Ranking antibody substitutions against YiaG

The target is the DNA-binding transcriptional regulator YiaG from Rhizobiaceae: MTHEPTHSETIRTAMATLGLNQPRFADELGVDQGTVSKWINGKANPSGPVLKLIDRLLADHESQAMAEASE

The starting antibody Fv is: VH: QVQLVQSGAEVKKPGSSVKVSCKASGGTFKFPEVSWVRQAPGQGLEYLGEVKPYFGHANYNKKFKGRVTITADKSTSTAYMELSSLRSEDTAVYYCARFYNSVRDGGTALDYWGQGTMVTVSS VL: DVVMTQSPLSLPVTLGQPASISCRSSQSLLYFDGYTDLNWFQQRPGQSPRRLIYKASNRASGVPDRFSGSGSGTDFTLKISRVEAEDVGVYYCMQDVHIPATFGQGTKLEIK

Backbone model:
Amino acid sequence: MTHEPTHSETIRTAMATLGLNQPRFADELGVDQGTVSKWINGKANPSGPVLKLIDRLLADHESQAMAEASE
Amino acid sequence: QVQLVQSGAEVKKPGSSVKVSCKASGGTFKFPEVSWVRQAPGQGLEYLGEVKPYFGHANYNKKFKGRVTITADKSTSTAYMELSSLRSEDTAVYYCARFYNSVRDGGTALDYWGQGTMVTVSS
Amino acid sequence: DVVMTQSPLSLPVTLGQPASISCRSSQSLLYFDGYTDLNWFQQRPGQSPRRLIYKASNRASGVPDRFSGSGSGTDFTLKISRVEAEDVGVYYCMQDVHIPATFGQGTKLEIK
């Protein structure tokens, strides 16, 4: 049986990967901090567009890490 | 073990500007995401602002909006704070710092502080 | 911006005695899950600040257990159960719930 991450797990993993606390993660996404808190606690789900934005932040993070490593 | 190393002390005249650098080194440092805090002699800590790591926008304390510019150079792992239209009240030690890298649940707060940069504004 | 108000601003204490520092925020720092990013920093003479307490009540790594934090909403307290000579310095609360982050005015702890 394949484990699919919950939206809460996805958000926590993204925050940890990006090194951002709740207010700063919210600010990067253009949402208020209460919205992020609801996602973390499973009281709301991020929208499709927000999930795409998170993927973009993660991809940009990966590209930056690769550039620093190539030095 | 991440270290934040700041540029050296500066003496400036009123009306000029100053640009303080903060270079991150050690460990796997991915962003020069830092916050800037200052402390005038005998005074408390004052938050200036920060740069958003991914979209490059900055957040500023309203007191300094319009005079402070906080930027980052990802290729050199260096952040910058530039304060313009300097006044004698801007005489202070300027710190760069990273306050937070944890997730909400069970994360551990990690602080890294630069050594501070004394900026003296005098005629 | 959220105003953080500390009391007292000057705190002379006898070695070995307890100390207590209050911090009040102009806006609630409470969120749905009890998330409250209220921090306490110590700045020893001539040094950069260091974090003692995060999320109101959690001790940072390497901080002695004589330091404790408590509070919720708008009222927060840092306690030192037995003051030692190395505790001399200035203590700041800082909120990181509302952008921008803001500091209290500081409380100077001295040995009398």
């Amino acid at each position: 049986m394949t484990h699919e991450p919950t939206h809460s797990e996805t958000i926590r993993t993204a925050m940890a990967t990006l090194g951002l606390n709740q207010p700063r993660f919210a600010d990067e996404l253009g949402v208020d901090q209460g919205t992020v808190s609801k996602w973390i606690n499973g009281k709301a789900n991020p929208s499709g567009p927000v999930l795409k934005l998170i993927d973009r932040l993660l991809a940009d993070h990966e590209s930056q890490a690769m550039a620093e490593a190539s030095e | 073990q991440v270290q934040l190393v700041q540029s050296g002390a500066e003496v400036k005249k009123p009306g000029s500007s100053v640009k303080v650098s903060c270079k991150a080194s050690g460990g796997t440092f991915k962003f020069p995401e830092v916050s800037w805090v200052r402390q005038a002699p005998g005074q408390g800590l004052e938050y200036l602002g920060e740069v958003k790591p991914y979209f490059g926008h900055a957040n500023y304390n309203k007191k300094f909006k319009g005079r402070v510019t906080i930027t980052a150079d990802k290729s050199t792992s260096t952040a910058y704070m530039e304060l313009s239209s300097l006044r004698s009240e801007d005489t202070a030690v300027y710190y760069c710092a990273r306050f937070y890298n944890s997730v909400r649940d069970g994360g551990t707060a990690l602080d890294y502080w630069g050594q501070g940069t004394m900026v003296t504004v005098s005629s | 911006d959220v105003v953080m108000t500390q009391s007292p601003l000057s705190l002379p204490v006898t070695l070995g005695q307890p100390a207590s520092i209050s911090c009040r925020s102009s806006q609630s720092l409470l969120y749905f899950d009890g998330y409250t990013d209220l921090n306490w920093f110590q700045q020893r003479p001539g040094q950069s600040p260091r974090r003692l307490i995060y999320k109101a009540s959690n001790r940072a790594s390497g901080v002695p257990d004589r330091f404790s934090g408590s509070g919720s909403g708008t009222d927060f307290t840092l306690k030192i159960s037995r003051v030692e000579a190395e505790d001399v310095g200035v203590y700041y609360c800082m909120q990181d719930v509302h952008i921008p982050a803001t500091f209290g005015q500081g409380t100077k702890l001295e040995i009398k």

All structures and outcomes are computational predictions, not experimental measurements. Numbering is sequential along each chain. Antibody residues are labeled VH or VL, and unlabeled residues belong to the target.

The site is largely helical. At its polar center, R24 forms salt bridges with VH E50 and VL D96, while D27 pairs with VH K52. On one side, VH aromatic rings lie against L57, D60, H61 and Q64. On the other, CDR-L1 reaches Q22, Q33, K38 and N41. Each mutant is compared with its parent, the best design so far.

1. VH K30->S ranks worse than the parent. This CDR-H1 lysine hydrogen-bonds to Q64 through its backbone, which serine could also do. The mutant has no reliable modeled placement, so contacts do not explain the decline.

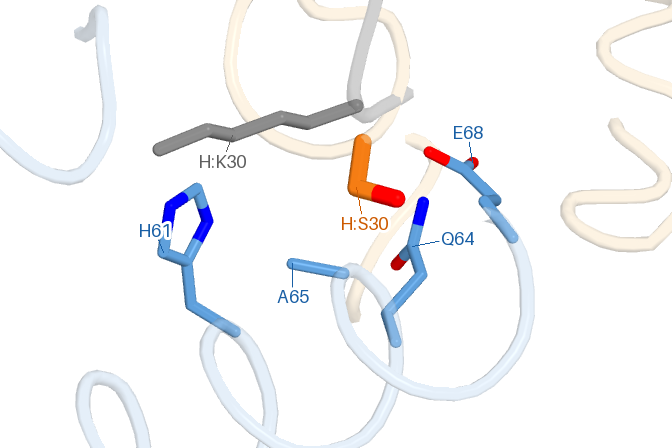
VH K30->S is overlaid on the parent's pose near H61, Q64, A65 and E68, with the old side chain gray, the new one orange and target residues blue. The close-ups each come from a single predicted structure, whose polar contacts are dashed; only those that persist from model to model count as bonds in the text.

2. With VH F29->Y + VH F31->L, predicted affinity falls. In the parent, VH F29 only grazes E68, while VH F31 rests against H61 and Q64. Leucine may cover that surface less well than a ring, but the new geometry is uncertain and either substitution could be responsible.

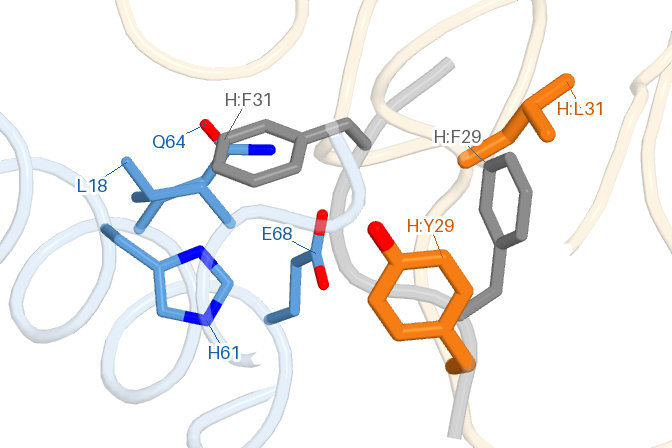
VH F29->Y + VH F31->L is overlaid on the parent's pose near L18, H61, Q64 and E68.

3. VH F29->Y alone is computed to be unfavorable, so the previous decline need not come from leucine. The original ring makes little target contact and tyrosine cannot be placed reliably, leaving the hydroxyl's cost unexplained.

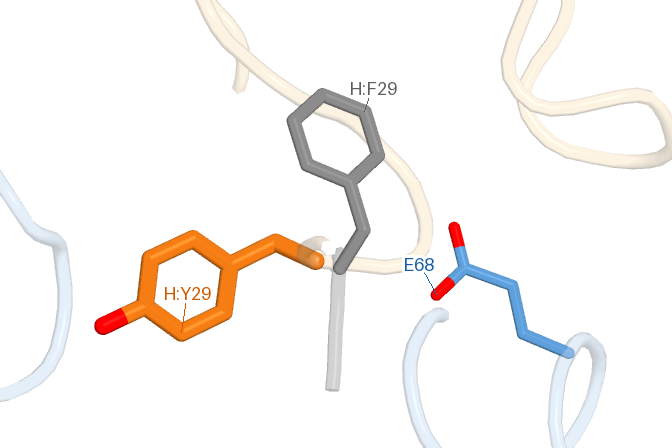
VH F29->Y is shown beside E68 in the parent's pose.

4. VH N59->K + VL Y31->S is expected to hurt. The asparagine hydrogen-bonds to D27, and the tyrosine lies against Q33 and G34. Lysine could attract D27 but has a different reach, and serine offers much less packing surface. Without a dependable structure, both remain possible causes.

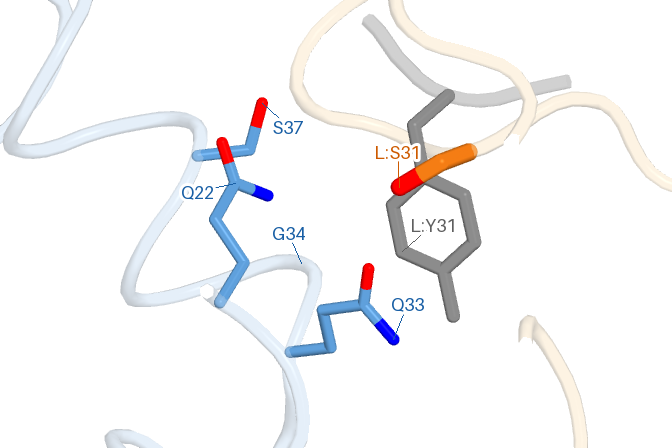
VL Y31->S is overlaid on the parent's pose near Q22, Q33, G34 and S37.

5. Predicted affinity falls with VH F31->Y. A ring is still available for H61 and Q64, but its hydroxyl may be costly to bury near hydrophobic L18. This is tentative, since the mutant's binding mode is unresolved.

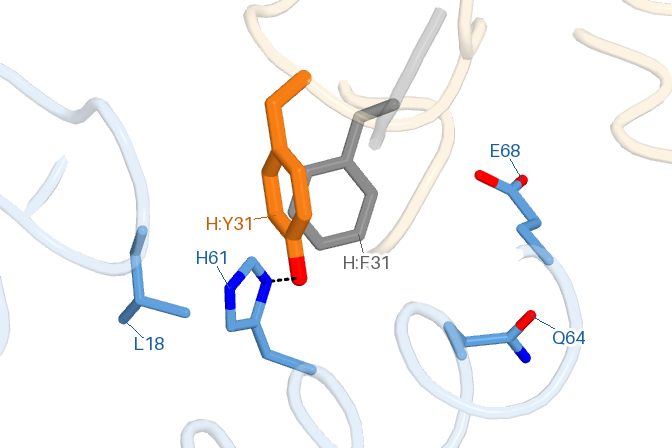
VH F31->Y is shown with L18, H61, Q64 and E68.

6. VH F31->Q + VH F55->T ranks worse. Polar side chains replace one ring against H61 and Q64 and another, in CDR-H2, against E28 and L57. Lost packing is a plausible cause, although the new contacts are uncertain.

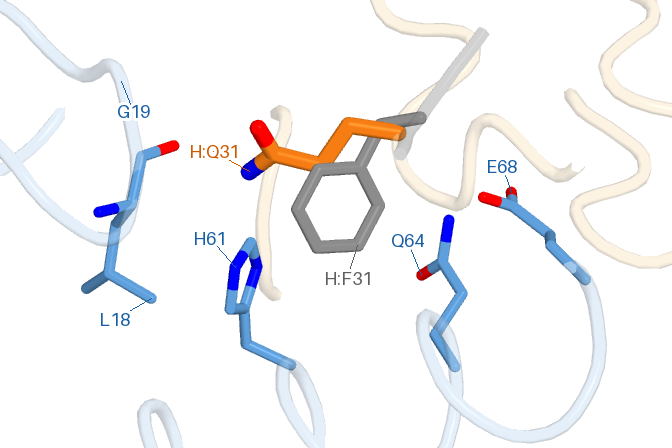
VH F31->Q is overlaid on the parent's pose near L18, H61 and Q64.

7. VH F55->Y + VH D105->G is computed to be unfavorable. It adds a hydroxyl to the ring beside E28 and L57 and removes a CDR-H3 aspartate that skims R12. Added polarity or a looser loop could matter, but no trustworthy pose emerges. The starting design remains the parent.

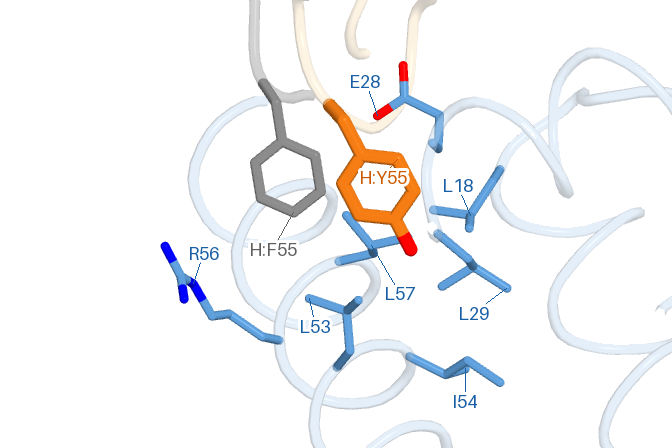
VH F55->Y is shown in the parent's pose near E28, L53, R56 and L57.

8. With VL Y35->D + VL A101->S, predicted affinity rises sharply. VL D35 gives up the tyrosine's packing against Q22 and finds no lasting partner. In CDR-L3, VL S101 hydrogen-bonds to R24, where alanine made no stable contact. VL Y31 now meets Q22, VL I99 meets R24, and the VL F32 backbone bonds to S37, although VL V97 loses its bond to Q33. A small hydroxyl seems to suit R24, but neither substitution is isolated. Both carry forward.

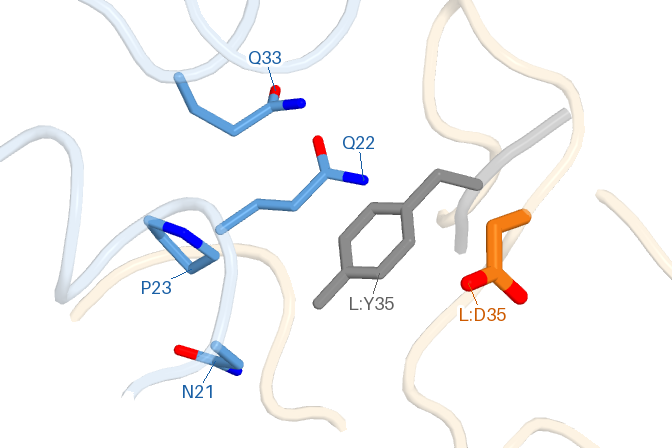
VL Y35->D is shown with N21, Q22, P23 and Q33.

9. VH Y100->D + VL D37->Y ranks far worse. In the parent, VH Y100 only brushes G19 and L20, while VL D37 hydrogen-bonds to N21. A bulky ring could disrupt that bond, and a new charge may fit poorly beside L20. The modeled complex is too uncertain to distinguish these effects.

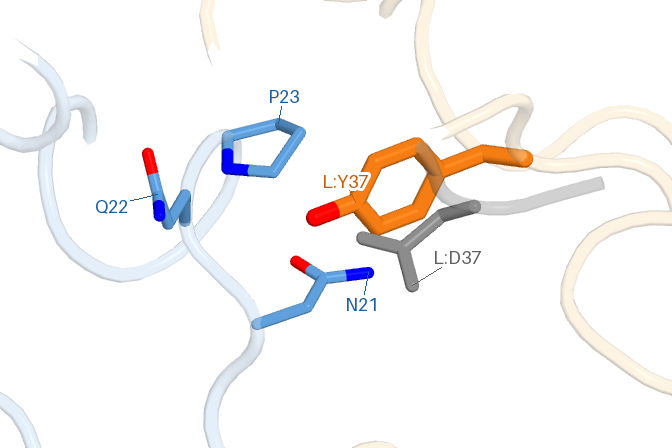
VL D37->Y is shown with N21, Q22 and P23.

10. VH K30->S, now made in the current parent, is expected to help and is kept. Lysine's packing against E68 gives way to a serine hydrogen bond with Q64. Neighboring VH F31 gains contact with L18, L57 and D60, while VH N59 loses its bond to D27. The same substitution ranks worse in mutant 1, so its effect depends on the VL changes, perhaps through how they seat the antibody.

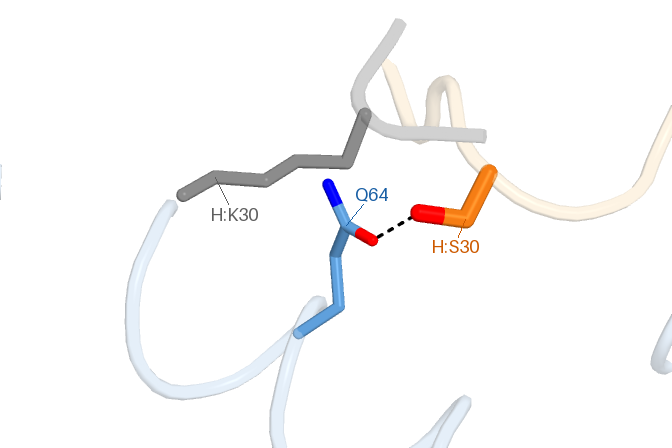
VH K30->S is shown beside Q64, with the parent overlaid on the mutant's pose.

11. With VH V103->D + VL S101->Q, predicted affinity falls steeply. The backbone bond between VH V103 and A16 disappears, and glutamine only grazes R24 where serine made a hydrogen bond. VH S30 also loses its side-chain bond to Q64, and VH F31 loses L18 and L57. Either the charge or the longer side chain may unsettle the interface, despite new contacts between VH N101 and N21.

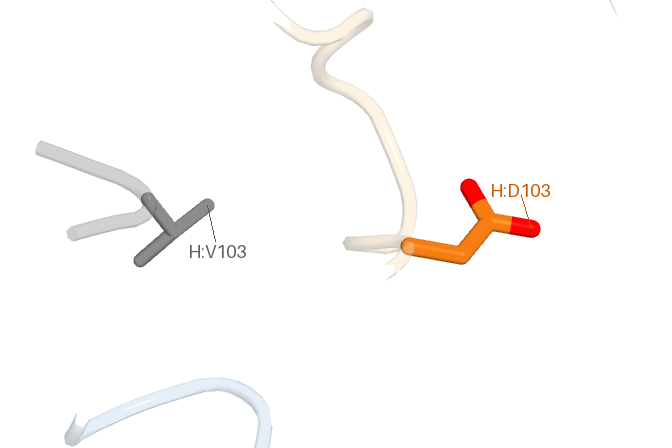
VH V103->D is shown with the parent overlaid on the mutant's pose and no target residue close enough to draw.

12. VH E33->P + VL D96->Q ranks better, and both substitutions enter the parent. Proline gives up a salt bridge to R24 but still lies against it, while glutamine preserves the backbone bonds to N21 and R24. VH T28 gains contacts with H61 and Q64, although VH K52 loses a salt bridge to E28. Proline may hold CDR-H1 in a useful shape, but its individual contribution is unknown.

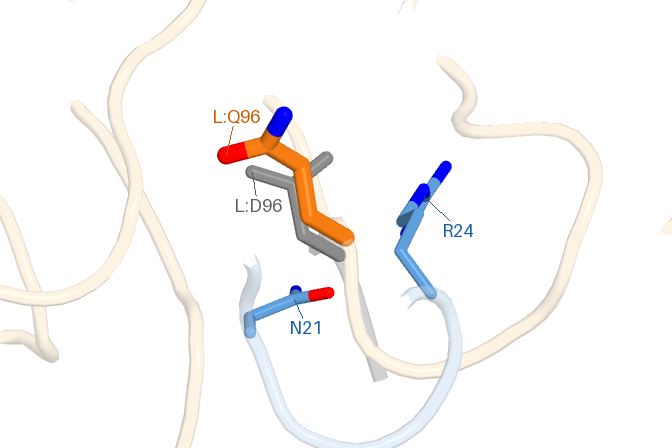
VL D96->Q is shown with N21 and R24.

13. VH F31->M is expected to hurt. Phenylalanine now nestles among L18, L20, E28, L57 and H61, whereas methionine lets go of L20 and E28. Hydrophobicity alone seems insufficient, as a broad, rigid ring probably fills this pocket better than a flexible chain.

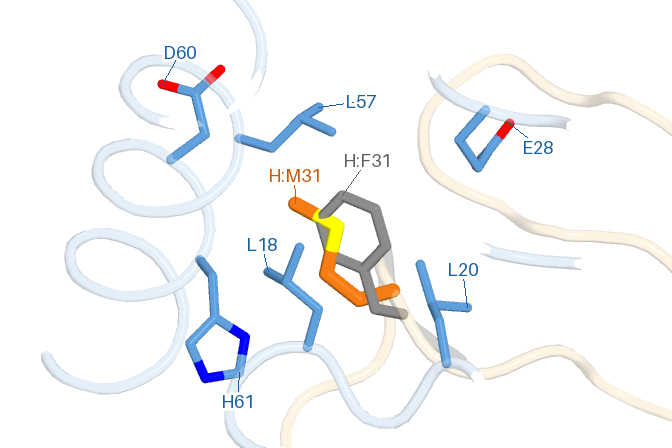
VH F31->M is shown among L18, L20, E28, L57, D60 and H61.

14. VH S102->G + VL Q96->D leaves predicted affinity about unchanged, and the parent stays. Glycine trades serine's packing against M15 for a backbone bond to A16. Aspartate adds a salt bridge to R24, but VH F29 loses its bond to Q64 and VH F31 loses L20. These gains and losses may cancel.

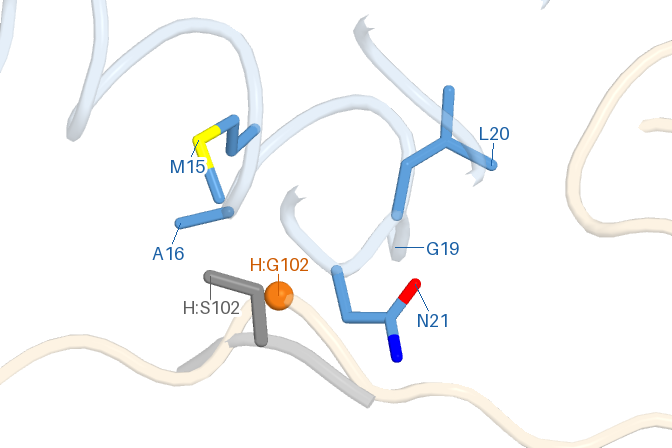
VH S102->G is shown with M15, A16, G19, L20 and N21.

15. VL Y31->H is computed to be strongly unfavorable. Tyrosine spans Q22, P23 and Q33, while the smaller histidine keeps only Q33, adding a hydrogen bond to it. The VL F32 backbone bond to S37 also goes. The new bond apparently cannot replace broad coverage of this surface.

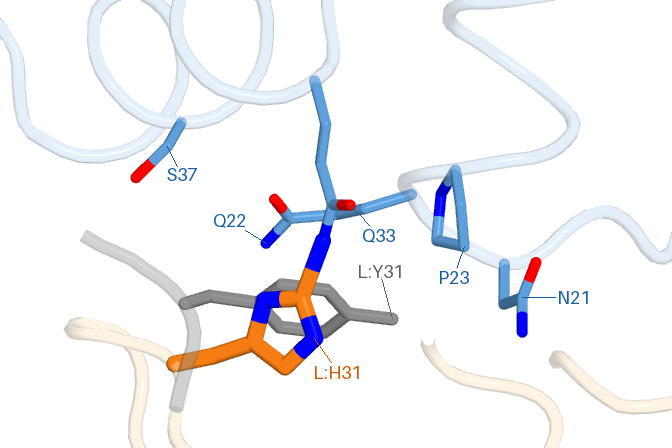
VL Y31->H is shown with N21, Q22, P23, Q33 and S37.

16. VH G27->K + VH F29->N ranks far worse. Glycine lightly touches E68, but lysine finds no stable partner. Asparagine loses the backbone bond to Q64 and merely brushes T17 and H61. The antibody shifts, and VH T28 loses H61 and Q64. The glycine, the phenylalanine or both may support the shape of CDR-H1.

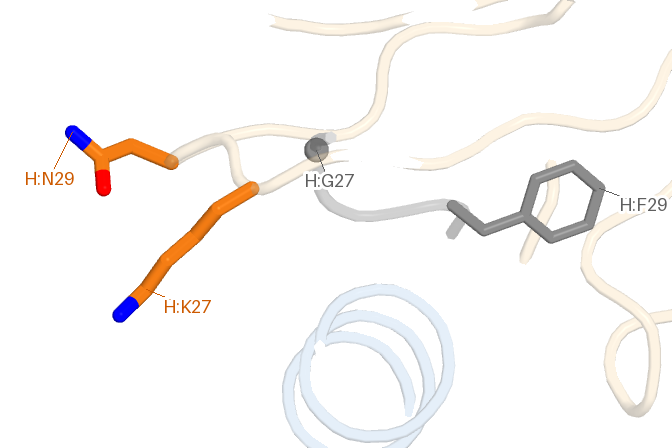
VH G27->K + VH F29->N is shown with the parent overlaid on the mutant's pose and no target residue close enough to draw.

Mutant 12 is the best overall and ranks far better than the start. It carries VH K30->S + VH E33->P + VL Y35->D + VL D96->Q + VL A101->S.

Its sequence is: VH: QVQLVQSGAEVKKPGSSVKVSCKASGGTFSFPPVSWVRQAPGQGLEYLGEVKPYFGHANYNKKFKGRVTITADKSTSTAYMELSSLRSEDTAVYYCARFYNSVRDGGTALDYWGQGTMVTVSS VL: DVVMTQSPLSLPVTLGQPASISCRSSQSLLYFDGDTDLNWFQQRPGQSPRRLIYKASNRASGVPDRFSGSGSGTDFTLKISRVEAEDVGVYYCMQQVHIPSTFGQGTKLEIK

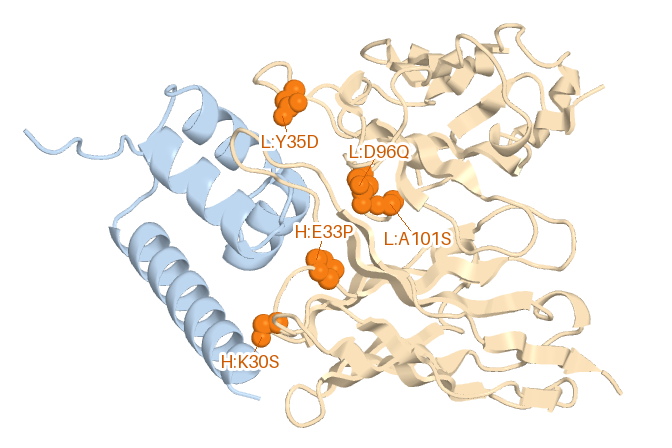
The final complex shows the target in pale blue and the antibody in pale orange, with side chains that differ from the start as orange spheres.

Against YiaG, the predictions favor a polar center flanked by aromatic packing. The clearest preferences are phenylalanine at VH 31, in the pocket around L18 and L57, and tyrosine at VL 31, across Q22, P23 and Q33. Small hydroxyl side chains at VH 28 and VH 30 bond to H61 and Q64, although serine at VH 30 is favored only after the changes at VL 35 and VL 101.

At the center, the top-ranked design meets R24 with acidic VH E50, small polar VL S101 and nonpolar VH P33 and VL I99. It pairs D27 with basic VH K52, and N21 with VL D37. The predictions argue against shrinking the key rings, adding polarity at VH 29 or VH 31, and assuming that an extra salt bridge or hydrogen bond will outweigh lost packing.